Engineer: What surface does this nanobody cover on its target, a DUF2000 domain-containing protein from Bacillota?

The target sequence is: MKCIMIVDENLPTGIIANTTAALGISLASAVNGLIGKKLLDKDGRTHQGITNIPIPILTLSKEEIKVRYDELLEKQDEDIHVIGFSEIAQKSLNYDDYGVKLLGVSKSEINYLGLCLYGPKKKINKLTGNLKMLR

The starting nanobody is: QVQLQESGGGLVQAGGSLRLSCAASGRTFLIYFAGWFRQAPGTEREFVAAISRKSGSTYYADSVKGRFTISIDKAKNTVYLQMNSLKPEDTAVYYCAAAVLDESDKWELYWGQGTQVTVSS

Folding the sequences together gives this model.
């Protein structure tokens, strides 16, 4: 199993960071077992569990992210979890505001700041094999 | 199950006002969002306005911002659309809609039968 995130590298750094944080929270809810156990340091302090898998962050243009997301949703491959973070979500005041705005738009009107893909390693590599790492 | 009944449509002169009502019945506690859509002859149904039942947050189509106001009376399970400064291009059948999340976490969209609004010049 492999996880990757795809973002628009031209976004402000703070927006990229927020986008990946939001996607990470959604992924941890959608897929069990991604959070490791609490661990000790040599002073006996307990550190909270964090992700137990690597999460590479790759880049695409805004336009390519939308095409990729829309295609993945149409395909409905049950082996792949697809999570998108839209411009509408980023600009919303809260989740209810997000909900009413989303009702007012069609798929052609929605753009995404980032995606998260989680699934079998071969399938994820096939979808993302030539994408550039975020620097 | 949710049933929706619109009322308040009619003929009005340009610049006038109308208030549409949408009474909801049945399992109305399952409604998360309510809204209004409209359809003129020969066109696709278009979004007008939506409201969150929980918070009262609203969203409007650009074509109606500042002229139309959506509101909800939770006690009466009724959604309103106050339409001011009406224009001939607002002429359409107006449909009430309710978004319900069922017990399988699947969204369902319920529709009323529609009410005609005609704006004469």
């Amino acid at each position: 199993m492999k996880c990757i995130m795809i973002v628009d590298e031209n976004l402000p750094t703070g927006i990229i960071a927020n986008t990946t944080a939001a996607l990470g929270i959604s992924l941890a809810s959608a897929v069990n077992g991604l959070i490791g156990k609490k661990l000790l340091d040599k002073d006996g302090r307990t550190h909270q569990g964090i992700t137990n898998i690597p999460i590479p962050i790759l880049t695409l243009s805004k336009e390519e992210i939308k095409v990729r997301y829309d295609e993945l949703l149409e395909k409905q491959d049950e082996d792949i979890h697809v999570i998108g973070f839209s411009e509408i979500a980023q600009k919303s005041l809260n989740y209810d505001d997000y909900g009413v705005k989303l009702l007012g738009v069609s798929k052609s009107e929605i753009n995404y700041l980032g995606l998260c893909l989680y699934g079998p390693k071969k399938k994820i590599n096939k979808l993302t094999g030539n994408l550039k790492m975020l620097r | 199950q949710v049933q929706l009944q619109e009322s308040g449509g009619g003929l009005v002169q340009a610049g006038g006002s109308l208030r549409l009502s949408c009474a909801a019945s049945g399992r109305t506690f399952l409604i998360y969002f309510a809204g209004w859509f409209r359809q003129a002859p020969g066109t696709e149904r278009e979004f007008v306005a939506a409201i969150s039942r929980k918070s009262g947050s609203t969203y409007y189509a650009d074509s109606v911002k500042g002229r139309f106001t959506i509101s909800i009376d939770k006690a009466k399970n009724t959604v309103y659309l106050q339409m001011n400064s009406l224009k001939p291009e607002d002429t359409a059948v107006y449909y009430c809609a309710a978004a319900v999340l069922d017990e399988s976490d699947k969204w369902e969209l319920y529709w009323g039968q529609g009410t005609q609004v005609t704006v004469s010049s």

Analyst: It covers one face of a helix, from target Asp96 to Gly104, with each chain numbered sequentially. Binder Phe33 in CDR1, Phe47 in the framework, and Ala50 and Tyr59 in CDR2 surround the target's hydrophobic Val100 and Leu103. The CDR2 residues Ser52, Ser55 and Ser57 meet target Asp96. All structures and binding effects here are computed predictions rather than measurements.

Engineer: What does the first step, Ser52Asn/Tyr59Leu in the binder, do?

Analyst: It ranks far worse than the start. Ser52 hydrogen-bonds to target Asp96, and Tyr59 lies against target Val100, Lys101 and Gly104. The variant has no reliable placement, and either mutation could be responsible.

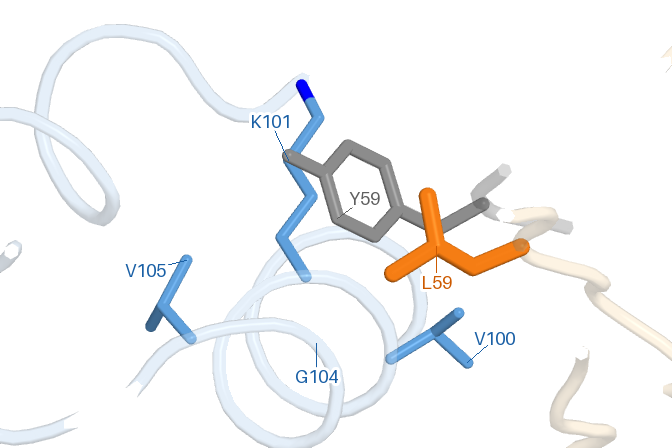
Tyr59Leu beside target Val100, Lys101, Gly104 and Val105, with the old side chain gray, the new one orange and the target blue. Dashes in these pictures mark polar contacts in a single prediction; the text follows the consensus of the predictions, so the two can differ.

Engineer: And Ser52Ala/Ser57Ile?

Analyst: That is predicted to be beneficial and becomes the running best. Ala52 gives up the hydrogen bond but still touches target Asp96, while Ile57 reaches Asp97 as well as Asp96. Binder Ser55 keeps its hydrogen bond with less packing, and Tyr59 leaves target Gly104. Isoleucine's larger surface may outweigh those losses, though neither mutation is isolated.

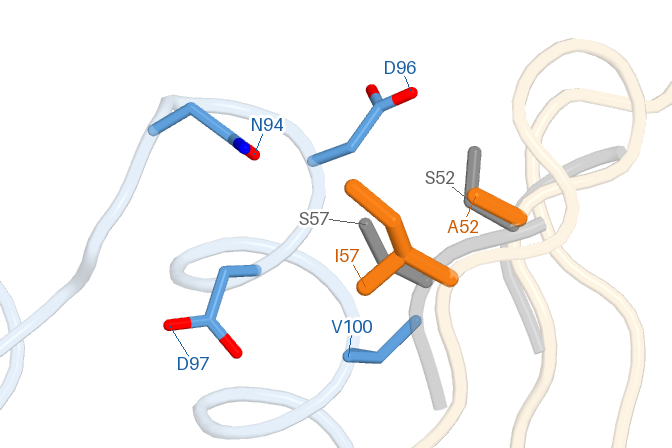
Ser57Ile and Ser52Ala near target Asn94, Asp96, Asp97 and Val100.

Engineer: How does Phe33Tyr/Ser55Ile/Ile57Glu fare?

Analyst: It scores far below the running best, with no dependable pose. Tyrosine adds a hydroxyl to a ring that meets target Gly99, Val100 and Leu103. Ile55 cannot supply serine's hydrogen bond, and Glu57 puts negative charge where isoleucine meets target Asp96 and Asp97. Any of these could hurt.

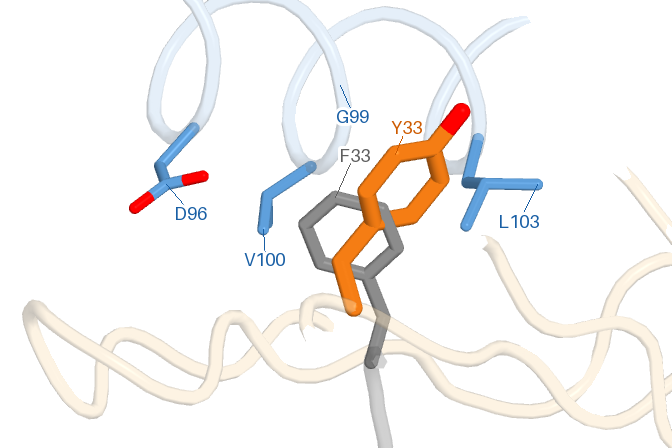
Phe33Tyr with target Asp96, Gly99, Val100 and Leu103.

Engineer: What about Phe29Glu/Trp107Leu/Glu108Lys?

Analyst: This step ranks better, and all three mutations are carried forward. Position 29 in CDR1 and positions 107 and 108 in CDR3 make no consistent target contact before or after, so the contacts do not explain the gain.

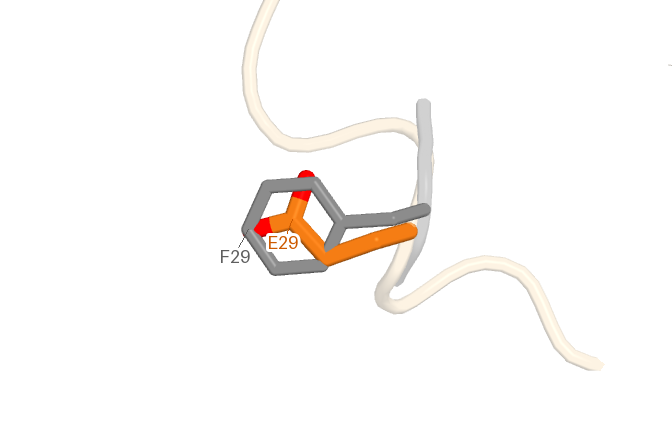
Phe29Glu, with no target residue near enough to draw.

Engineer: What happens with Phe33Gly/Ser55Asn?

Analyst: It is predicted to be strongly deleterious. In the running best, Phe33 spans target Asp96, Gly99, Val100 and Leu103. Glycine removes that whole side chain, while asparagine changes the reach of the group that hydrogen-bonds to Asp96. No convincing complex emerges, plausibly because the ring is gone, although Asn55 may contribute.

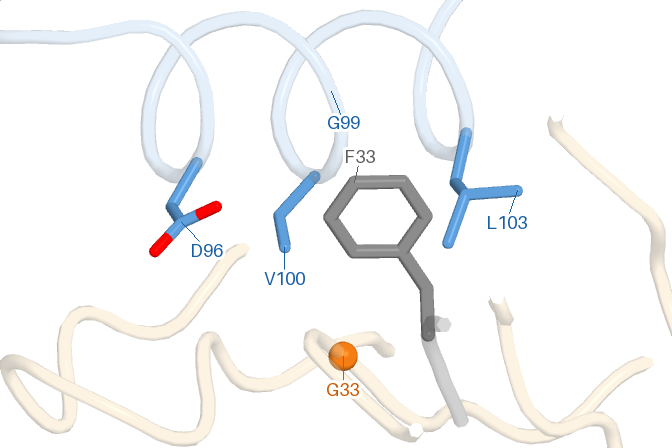
Phe33Gly opposite target Asp96, Gly99, Val100 and Leu103.

Engineer: And Phe33Leu/Ala50Phe/Ile51Tyr?

Analyst: It ranks far worse and cannot be placed with confidence. Before the mutations, little Ala50 rests on target Val100, and Ile51 only grazes it. Two new aromatic rings may crowd CDR2, while leucine offers the helix less flat surface than Phe33.

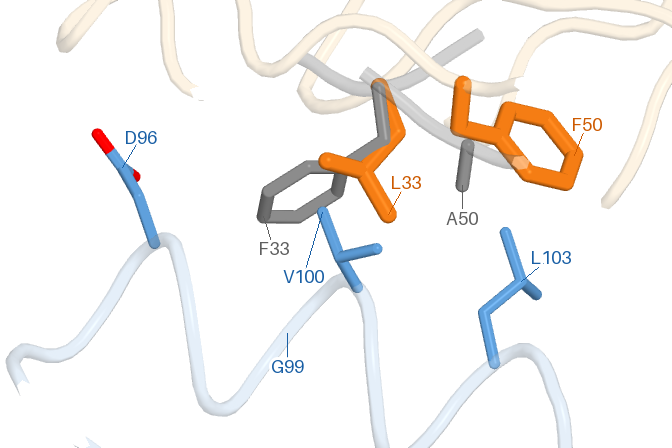
Phe33Leu and Ala50Phe near target Asp96, Gly99, Val100 and Leu103.

Engineer: Where does Ala50Trp/Ser55His land?

Analyst: It scores far below the running best. Trp50 keeps target Val100 and adds both packing and a backbone hydrogen bond with Leu103, while His55 still hydrogen-bonds to target Asp96. Binder Tyr59 regains target Gly104, but Phe47 loses target Leu103 and Ile57 loses target Asp96. The bulky indole may make its contacts at its neighbors' expense.

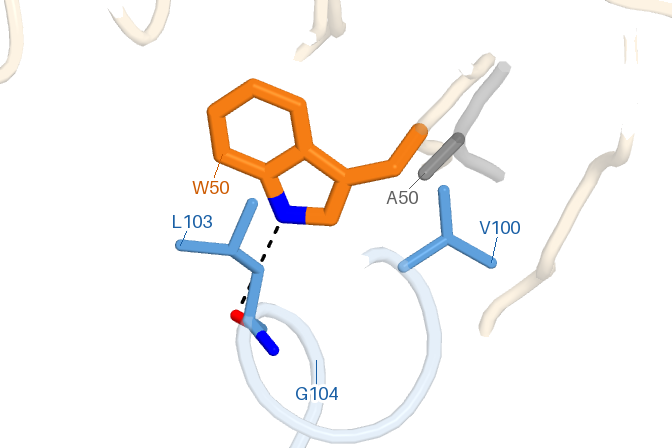
Ala50Trp beside target Val100, Leu103 and Gly104.

Engineer: What does Ala52Arg/Thr58Asp/Tyr59Glu do?

Analyst: The predicted effect is strongly deleterious, leaving no trustworthy pose. Arginine may be too large where Ala52 meets target Asp96. Thr58 only brushes target Val100, but Tyr59 covers it and Lys101, so two carboxylates there would probably suit that hydrophobic valine poorly.

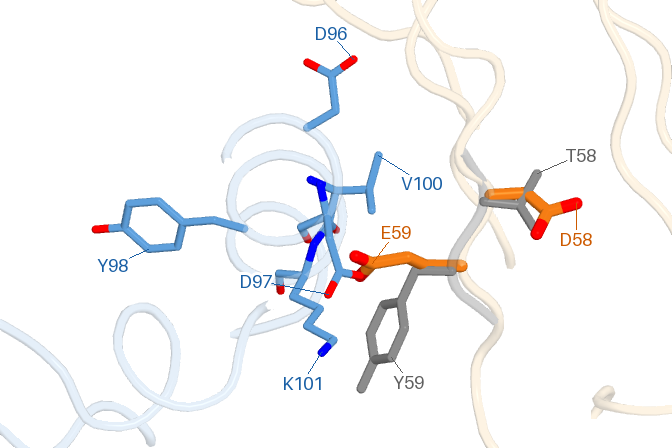
Tyr59Glu and Thr58Asp laid onto the earlier design's pose, with target Asp96, Asp97, Tyr98, Val100 and Lys101.

Engineer: How about Ala50Met/Ser55His?

Analyst: It ranks worse. Met50 reaches target Leu103 as well as Val100, binder Leu109 also gains Leu103, and Tyr59 gains target Gly104. However, His55 hardly meets target Asp96, where serine makes a hydrogen bond, and Ile57 loses that aspartate too. Because the tryptophan variant shares His55, flexible methionine seems easier to accommodate at 50, but neither combination matches alanine with serine.

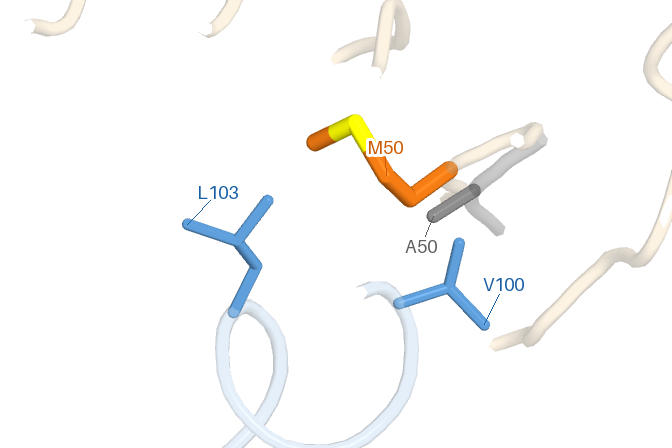
Ala50Met with target Val100 and Leu103.

Engineer: And Ser55Gly/Ile57Trp?

Analyst: That scores below the running best. Trp57 extends beyond target Asp96 and Asp97 to Leu93 and Asn94, and binder Tyr59 picks up target Gly104. Gly55, though, loses serine's hydrogen bond to Asp96. Wider packing may not repay that loss, or tryptophan itself may fit less well.

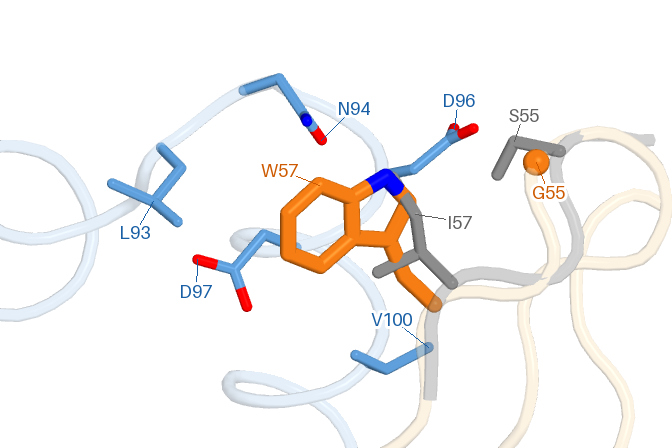
Ile57Trp and Ser55Gly near target Leu93, Asn94, Asp96, Asp97 and Val100.

Engineer: What comes of Tyr32Glu/Ser104Gly?

Analyst: The pair is predicted to be beneficial and joins the running best. Neither binder position, 32 in CDR1 or 104 in CDR3, holds a steady target contact with the old or new residue. An effect on loop shape or charge is possible, but the contacts offer no explanation.

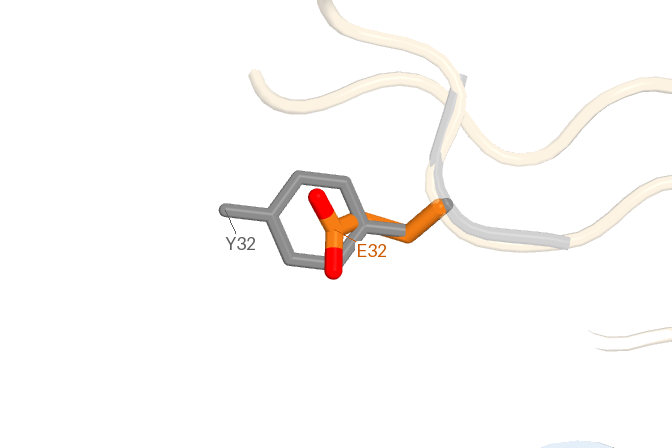
Tyr32Glu, with no target residue within drawing distance.

Engineer: What about Lys54Ser/Gly56Asp/Asp102Gln?

Analyst: This step is predicted to be neutral and is not kept. Ser54 in CDR2 gains a hydrogen bond to target Asp96, where lysine has no lasting contact, yet no net benefit appears. Binder positions 56 and 102 stay out of regular contact.

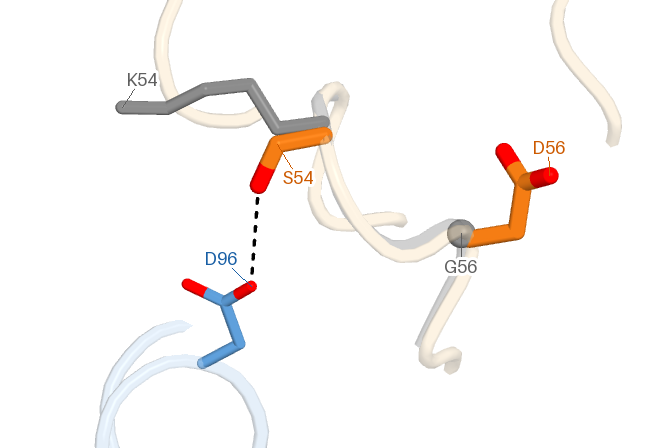
Lys54Ser and Gly56Asp with target Asp96.

Engineer: And Lys54Ser/Asp102Gln/Glu103Pro?

Analyst: It ranks about level with the running best, which stands. Here Ser54 only skims target Asp96, and the two CDR3 positions have no stable contact before or after.

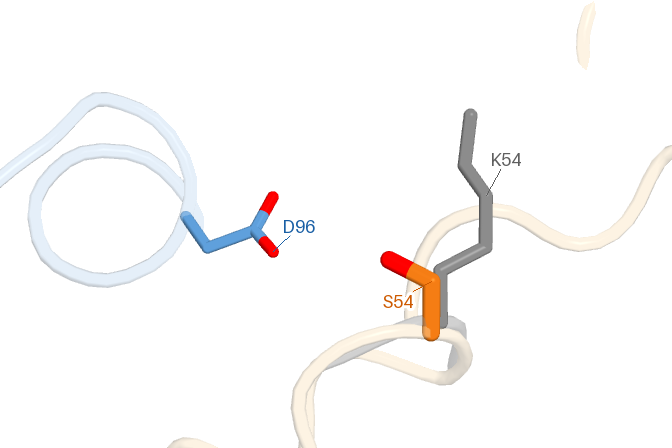
Lys54Ser near target Asp96.

Engineer: What does Lys54Ser/Asp102Gln do on its own?

Analyst: It too is predicted to be neutral and is dropped. Ser54 again grazes target Asp96, and Gln102 gains no contact. Comparison with the two preceding steps suggests that Gly56Asp and Glu103Pro each change little in this background.

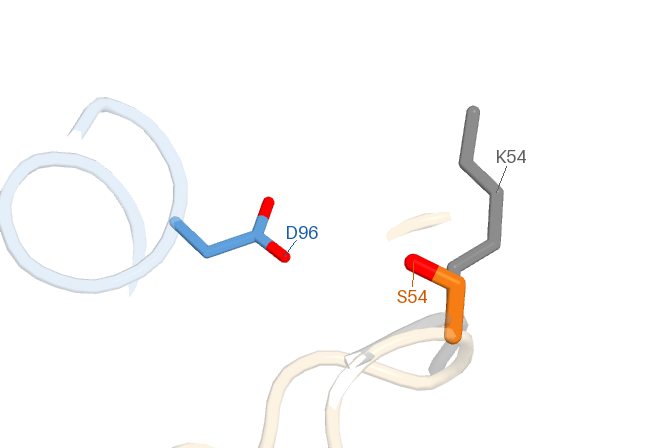
Lys54Ser and the target's Asp96.

Engineer: How does Phe33Asp/Tyr59Asp fare?

Analyst: It ranks far worse, without a credible bound arrangement. Both original rings touch target Val100, with Phe33 also covering Leu103 and Tyr59 reaching Lys101. Short, charged aspartates probably cannot replace that packing, and the target's nearby aspartates may repel them.

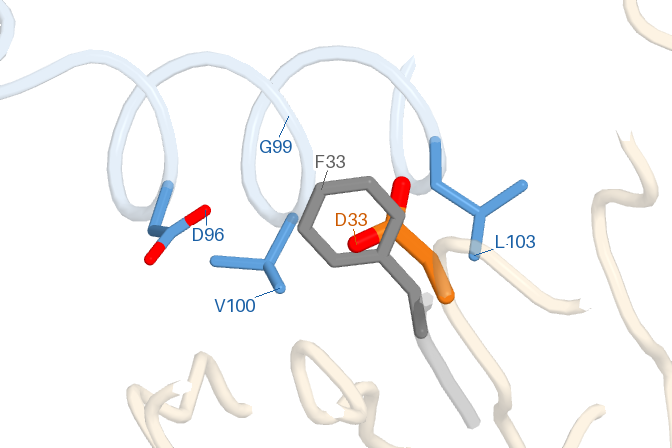
Phe33Asp facing target Asp96, Gly99, Val100 and Leu103.

Engineer: And Phe33Leu/Ser55Arg/Tyr59Phe?

Analyst: It scores below the running best. Leu33 retains only target Gly99, losing Asp96, Val100 and Leu103, although binder Phe37 now touches Leu103. Arg55 replaces serine's hydrogen bond with a salt bridge to target Asp96 and reaches Asn94. Phe59 preserves tyrosine's contacts with target Val100 and Lys101. Reduced coverage at 33 is a plausible cause, but it is not isolated.

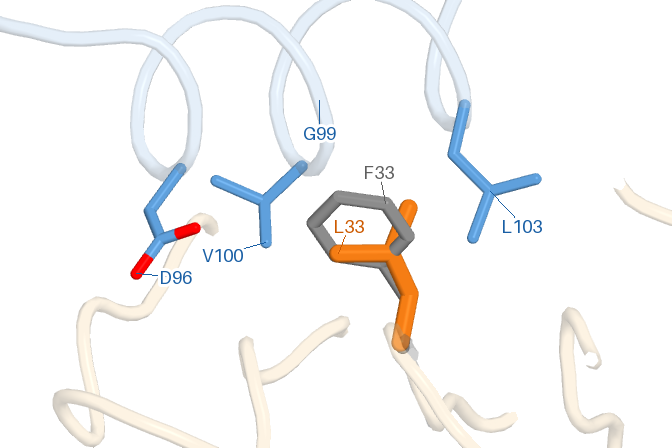
Phe33Leu alongside target Asp96, Gly99, Val100 and Leu103.

Engineer: Which design is best overall?

Analyst: The one carrying Phe29Glu/Tyr32Glu/Ser52Ala/Ser57Ile/Ser104Gly/Trp107Leu/Glu108Lys. It ranks far better than the start, and its predicted interface is confident.

Its sequence is: QVQLQESGGGLVQAGGSLRLSCAASGRTELIEFAGWFRQAPGTEREFVAAIARKSGITYYADSVKGRFTISIDKAKNTVYLQMNSLKPEDTAVYYCAAAVLDEGDKLKLYWGQGTQVTVSS

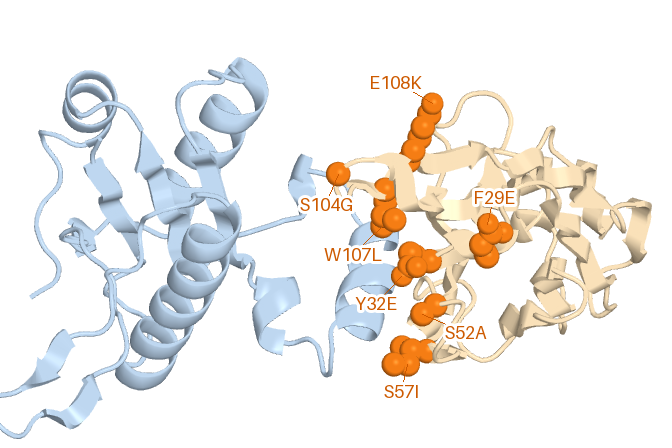
The whole final complex, with the target pale blue, the binder pale orange and side chains that differ from the start as orange spheres.

Engineer: So what does this target want from a binder?

Analyst: The predictions favor aromatic cover for the helix: binder Phe33 over target Val100 and Leu103, Phe47 against Leu103 and Gly104, and Tyr59 along Val100 and Lys101, with a small Ala50 among them. Around target Asp96, they favor compact Ala52, hydrogen-bonding Ser55 and hydrophobic Ile57. They also favor the retained CDR1 and CDR3 mutations, for reasons the contacts leave open.

They disfavor combinations that shrink or add polarity to binder position 33, enlarge 50 or 52, replace Ser55, or put acids at 57 or 59. Since mutations come in groups, these single-position preferences are inferences. Several variants gain contacts yet rank worse, so a new contact should be weighed against the packing and hydrogen bonds lost with it.